Designing a Minibinder against Coenzyme F420:L-glutamate Ligase

The target is Coenzyme F420:L-glutamate ligase (the sequence may cover only one of its domains).
Target sequence: MEFKEILRRRRSVRKFSPQPLPDAVVDRLVDEALTAPSARNTRSTRLLIVDDPALLARMSDMRDYGSAFLKNAPLAVVVLGETASCDLWRENAAIVATTLQLACVDEGLASCWVHIHGRPRRKDAPDGERAADYLRTFLPIPDNCEPLCALAVGYSDFTPADLPPFDKSEKIVRVQ
Starting binder sequence: SLEEEIAHLKRVLKVIEADLQELYMNDYDEEDEEQVKQVDELFEMREEVKEEIAELEEELANQ
The structures and the effects on binding described here all come from computational prediction; they are reasonable guesses, and nothing was measured.

1. The first candidate carried the substitutions D27E and F43K, and it ranked better than the parent sequence. Position 27 lies in the loop after the binder's first helix. D27 formed a salt bridge with target R11; E27 reached both R10 and R11, kept its contacts with S12 and L163, and added a hydrogen bond to S12. Position 43, on helix 2, had no steady target contact before or after. The longer acid probably suited this basic patch, although F43K was not tested apart from it. Both substitutions were carried forward.

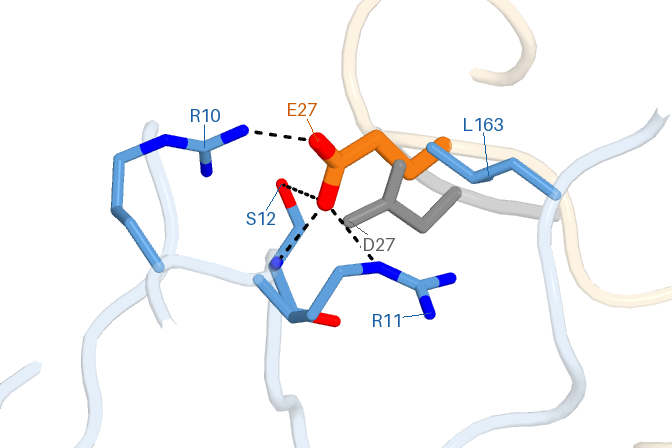
Close-up of D27E, with target residues R10, R11, S12 and L163 in blue, the old side chain in gray and the new one in orange. Here and below, any dashes link polar atoms that lie close in one sampled model; the description keeps to bonds found in a majority of the models.

2. Candidate two combined D29M, in the same loop, with E41M on helix 2. Its predicted affinity decreased sharply, so the parent sequence stayed. D29 had hydrogen-bonded to the backbone of target A161; M29 instead lay against R11, S12, F158 and P160. E41 had hydrogen-bonded to target Y65, and M41 kept only nonpolar contact with it. Both positions gave up a polar, charged group, which may be why the added contact did not pay, but the two effects cannot be separated.

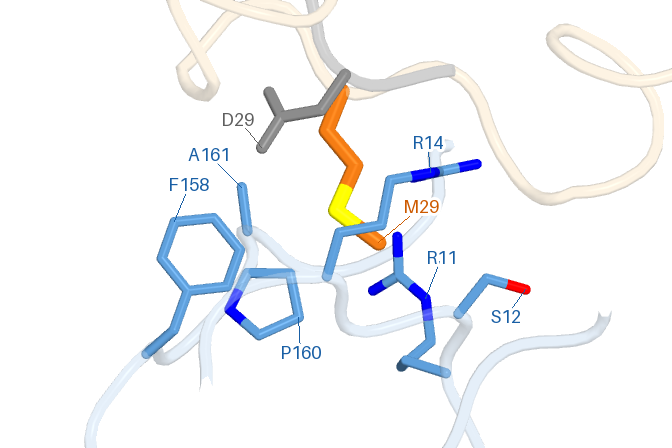
Close-up of D29M, with target residues R11, S12, R14, F158, P160 and A161.

3. Q35R, at the start of helix 2, was tested alone and was far inferior by the score. Q35 is neutral and rested against target R14. R35 stayed in contact with R14 but brought a second positive charge close to it. Repulsion between like charges is the likely reason, and here no second substitution clouds the reading. Q35 was kept.

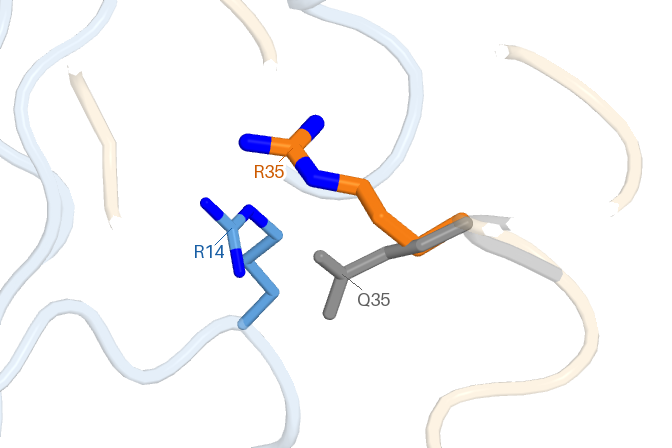
Close-up of Q35R, with target residue R14.

4. The fourth candidate paired E27D with E31L, both in the loop, and ranked far worse than the parent sequence. E27 had bridged target R10 and R11, while E31 had touched A161. The model gave no reliable placement for the altered binder, so there are no new contacts to compare. The result shows only that the pair was unfavorable, not which member was responsible.

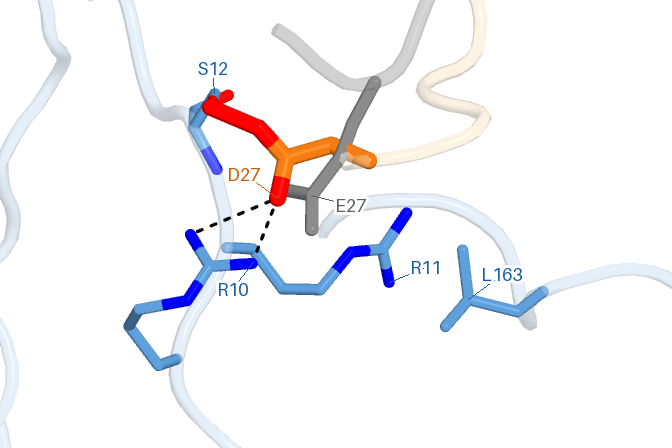
Close-up of E27D, with target residues R10, R11, S12 and L163.

5. D29Y and L42I were tried together, and predicted affinity decreased. Y29 touched target R11, F158 and P160 and hydrogen-bonded to the backbone of S12, but the bond from D29 to the backbone of A161 was gone. On helix 2, I42 still met target Y65, as L42 had, while the neighboring E41 lost its hydrogen bond to that tyrosine. An aromatic ring at position 29 gained contact at the cost of a negative charge, which may not be a good trade beside so basic a surface. The parent sequence was retained.

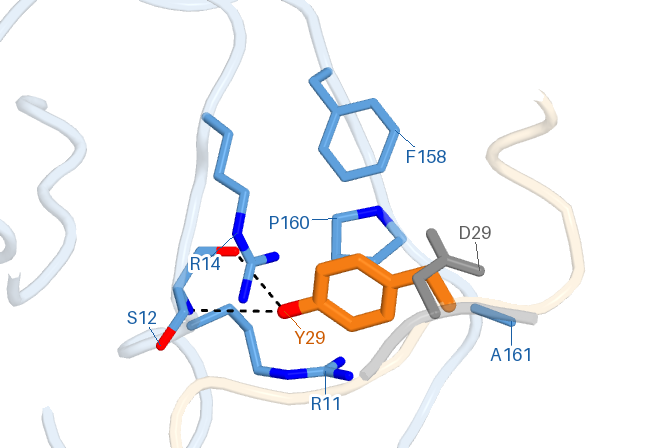
Close-up of D29Y, with target residues R11, S12, R14, F158, P160 and A161.

6. V15D, on helix 1, was combined with D29I in the loop; by the score the candidate was inferior to the parent sequence. V15 had made nonpolar contact with target P120, K123 and P126. D15 formed salt bridges with R119 and K123 but kept only P120 of those earlier contacts. I29 met F158 and P160 and lost the hydrogen bond to the backbone of A161. New salt bridges at position 15 evidently did not rescue the pair, though the contacts do not say which change cost more.

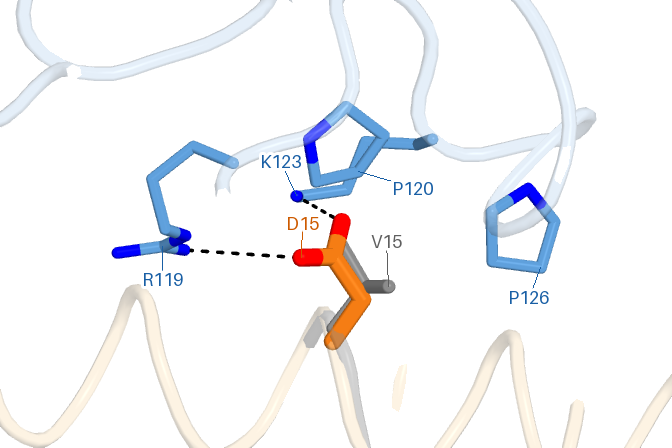
Close-up of V15D, with target residues R119, P120, K123 and P126.

7. This candidate carried M25F, near the end of helix 1, and M45A, on helix 2. It ranked better and became the parent sequence. M25 had lain against target W113, and F25 did the same, now with an aromatic ring. M45 had touched Y65 and K123, whereas A45 touched nothing steadily. The neighboring N26 regained a hydrogen bond to target S12. Aromatic contact with W113 may have helped, but the two substitutions were never separated.

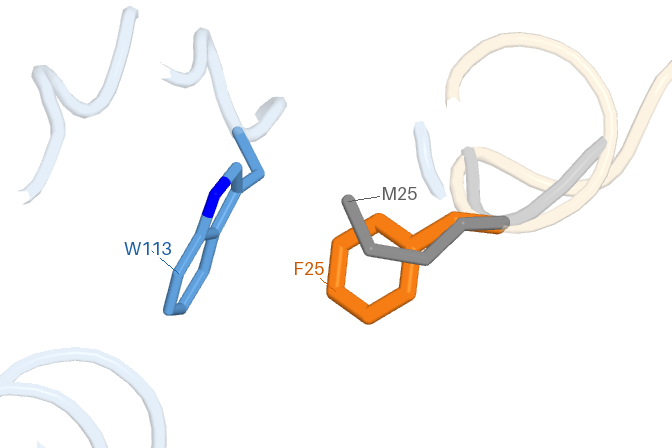
Close-up of M25F, with target residue W113.

8. E27N and D29F, both in the loop, came next, and the predicted affinity was much lower. E27 had held target R10 and R11 by salt bridges; N27 made no steady contact at all. F29 moved against L163 and P164, where D29 had made only marginal contact with the target. F25 also lost W113. Loss of the charge at position 27 is a plausible cause, though D29F may have contributed. Neither substitution was kept.

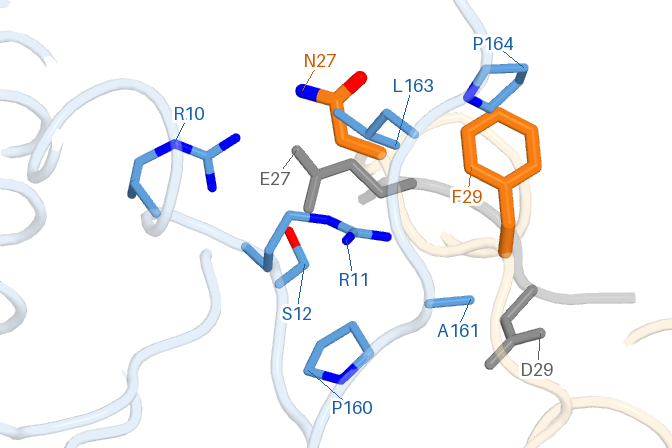
Close-up of E27N and D29F, with target residues R10, R11, S12, P160, A161, L163 and P164.

9. A18L and F25Y, both on helix 1, gave a candidate that ranked worse than the parent sequence. L18 settled against target R119, which A18 had scarcely reached. Y25, however, had no steady contact, so the one with W113 was lost, and E22 lost its contacts with H115. The more polar ring of tyrosine may suit the spot beside W113 less well than phenylalanine, but A18L was changed at the same time.

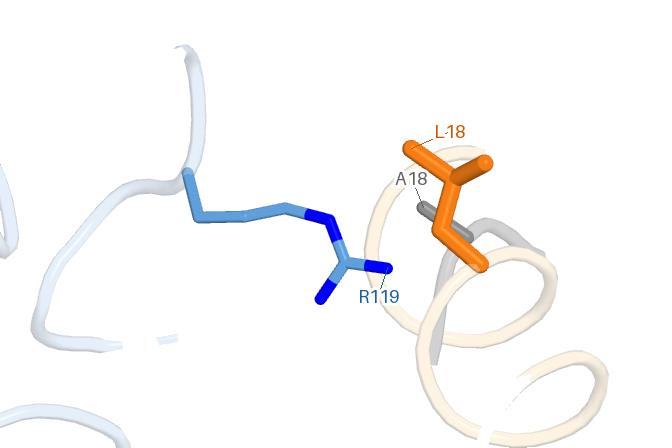
Close-up of A18L, with target residue R119.

10. With E22L on helix 1 and E41Y on helix 2, the candidate was inferior by the score. E22 had formed salt bridges with target R63 and R119 and a hydrogen bond to the backbone of H115; L22 offered only nonpolar contact with H115 and R119. Y41 lay against Y65 and K123 in place of E41's hydrogen bond to Y65. Removing an acid that faced two arginines probably hurt, with E41Y as a possible partner in the loss. The parent sequence stood.

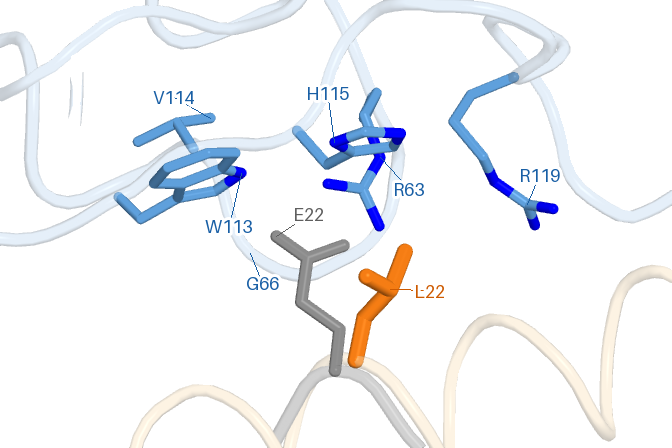
Close-up of E22L, with target residues R63, G66, W113, V114, H115 and R119.

11. A18F was paired with E27N, and the result ranked far worse. F18 covered target H115 and R119, while E22 lost its salt bridge with R119 and its contacts with H115. N27 hydrogen-bonded to the backbone of S12 but had no charge with which to hold R10 and R11. That missing charge is again a likely contributor, alongside the disturbance around E22. Neither change was adopted.

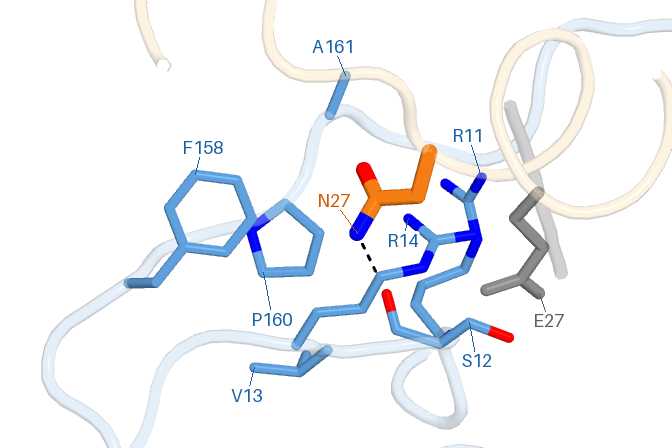
Close-up of E27N, with target residues R11, S12, V13, R14, F158, P160 and A161.

12. E27H was tested by itself, and predicted affinity decreased by a large margin. All of E27's side-chain contacts with target R10, R11, S12 and L163 disappeared, leaving a hydrogen bond from the backbone of H27 to R14. F25 also lost W113. Since nothing else was changed, the drop belongs to this position, and the likely reason is the loss of a negative charge between two arginines. E27 remained.

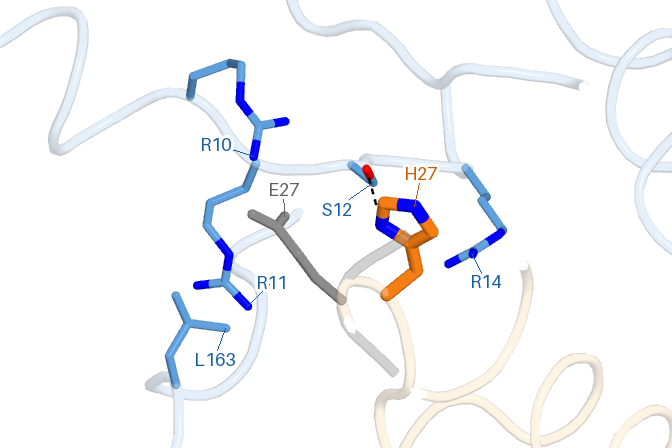
Close-up of E27H, with target residues R10, R11, S12, R14 and L163.

13. D19Y, midway along helix 1, was also a single substitution, and it was superior to the parent sequence by the score. D19 had formed a salt bridge with target R63 and touched Y65. Y19 touched R63, D64, Y65 and K123, and hydrogen-bonded to D64 and to the backbone of P120. E22 lost its contacts with H115 but kept both salt bridges. A large aromatic side chain with a polar hydroxyl probably used this mixed surface more fully than a short acid. Y19 was carried forward.

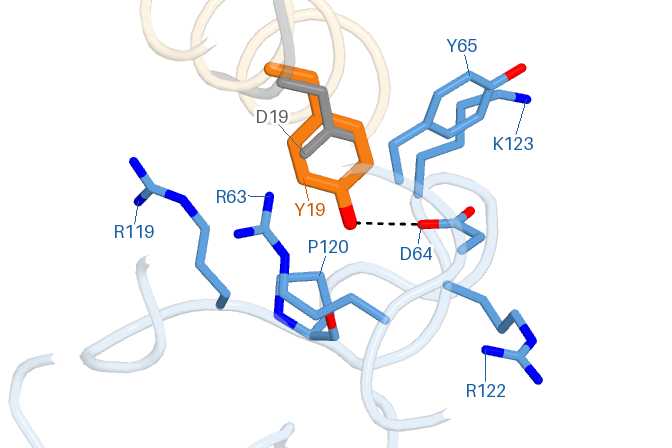
Close-up of D19Y, with target residues R63, D64, Y65, R119, P120, R122 and K123.

14. Y19I and E27T together made a candidate that ranked far worse. Isoleucine lacks the ring and hydroxyl of Y19, and threonine lacks the charge of E27. No dependable pose was predicted, so the new contacts are unknown and the blame cannot be divided between the two positions. The parent sequence was unchanged.

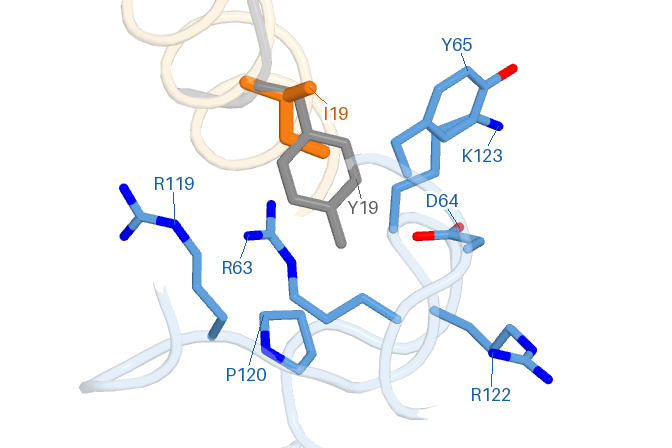
Close-up of Y19I, the variant laid onto the earlier design's pose, with target residues R63, D64, Y65, R119, P120, R122 and K123.

15. V12W and I16Q, one turn apart on helix 1, lowered the predicted affinity. V12 had rested against target D124 and P126; W12 kept only a hydrogen bond to D124. I16 had touched K123, and Q16 made polar contacts with Y65 and the backbone of K123. Meanwhile Y19 lost its hydrogen bonds to D64 and the backbone of P120. The new polar contacts may simply have displaced better ones, and the pair was dropped.

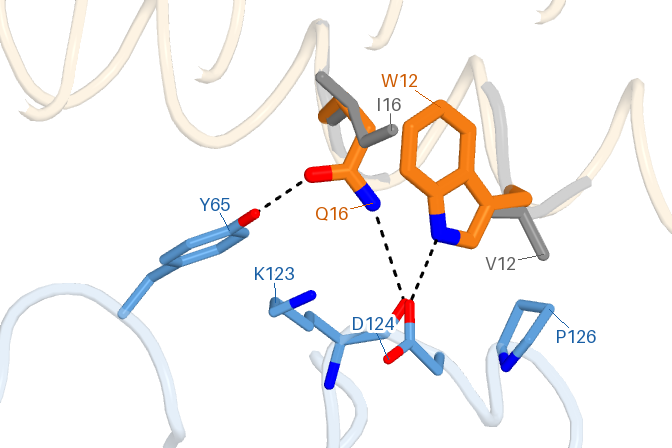
Close-up of V12W and I16Q, with target residues Y65, K123, D124 and P126.

16. E22D and E31D, each replacing one acid with a shorter one, left the ranking about the same. D22 kept the salt bridges with target R63 and R119. D31 lost E31's contact with A161, and Y19 lost its contacts with D64. Preserved charge at position 22 fits the small effect, although offsetting changes could also explain it. With no gain, the parent sequence was kept.

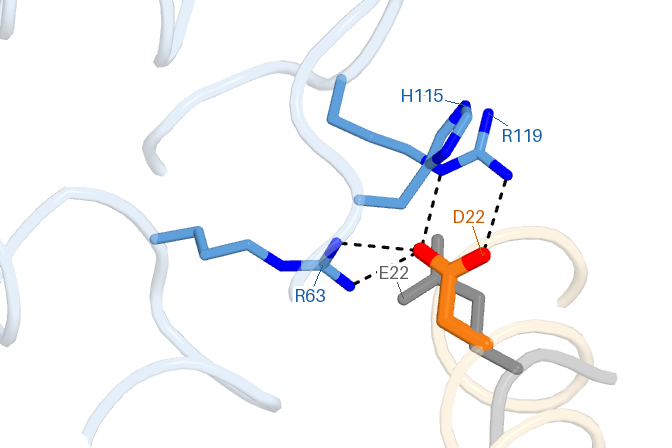
Close-up of E22D, with target residues R63, H115 and R119.

17. V12K and E27R produced a candidate that was far inferior by the score. K12 gained a salt bridge with target D124 but lost contact with P126. R27 abandoned R10, R11 and S12 for L163 and P164. Placing a positive charge where E27 had faced two arginines is the probable problem, though V12K was not tested alone. Neither substitution was kept.

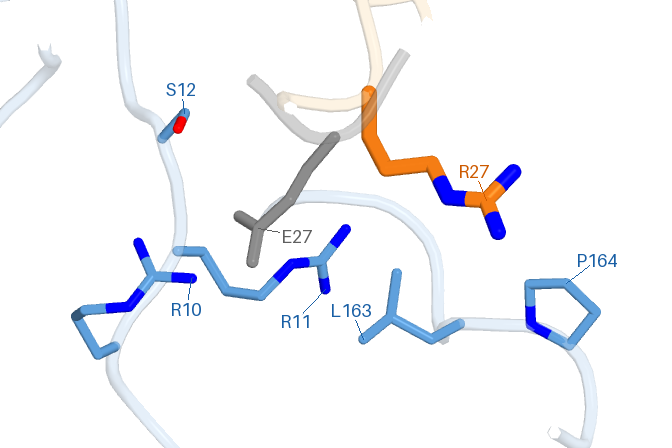
Close-up of E27R, with target residues R10, R11, S12, L163 and P164.

The overall best was therefore the parent sequence from candidate 13, which carries D19Y, M25F, D27E, F43K and M45A and ranked far better than the starting design.
Final binder sequence: SLEEEIAHLKRVLKVIEAYLQELYFNEYDEEDEEQVKQVDELKEAREEVKEEIAELEEELANQ

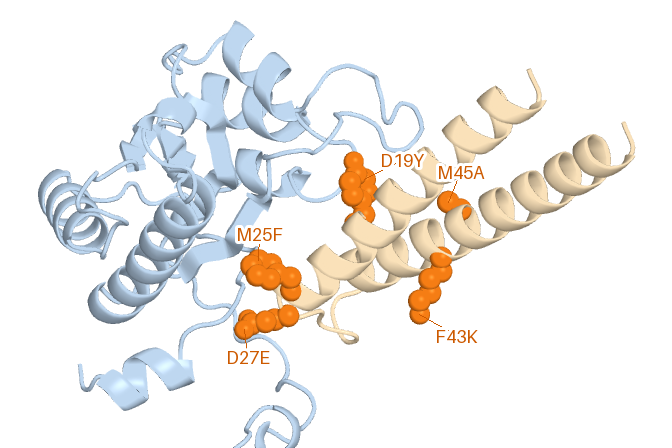
The whole final complex, with the target in pale blue, the binder in pale orange and the side chains that differ from the start as orange spheres.

What this target wants from a binder, as far as the predictions go, is negative charge in the right places and fitted contact between them. Position 27 is the clearest case. Glutamate was favored against target R10 and R11, and every replacement tried ranked far worse; histidine showed this alone, the others in pairs. Position 22 also favors an acid, facing R63 and R119: aspartate was tolerated, while leucine appeared in a losing pair.

Position 19 favors tyrosine over aspartate, a result from a single substitution. Position 25 seems to favor phenylalanine against W113, but it was only ever changed in pairs. Along helix 1, V12 and V15 supply small nonpolar contacts near P120 and P126, and none of their replacements, all tested in pairs, ranked better.

The main thing to avoid is added positive charge near the target's arginines, as Q35R showed on its own beside R14. Large nonpolar or aromatic side chains at position 29 are also doubtful: methionine, tyrosine, isoleucine and phenylalanine all appeared in losing pairs. More contact did not reliably mean a better rank; what the new side chain gave up mattered as well.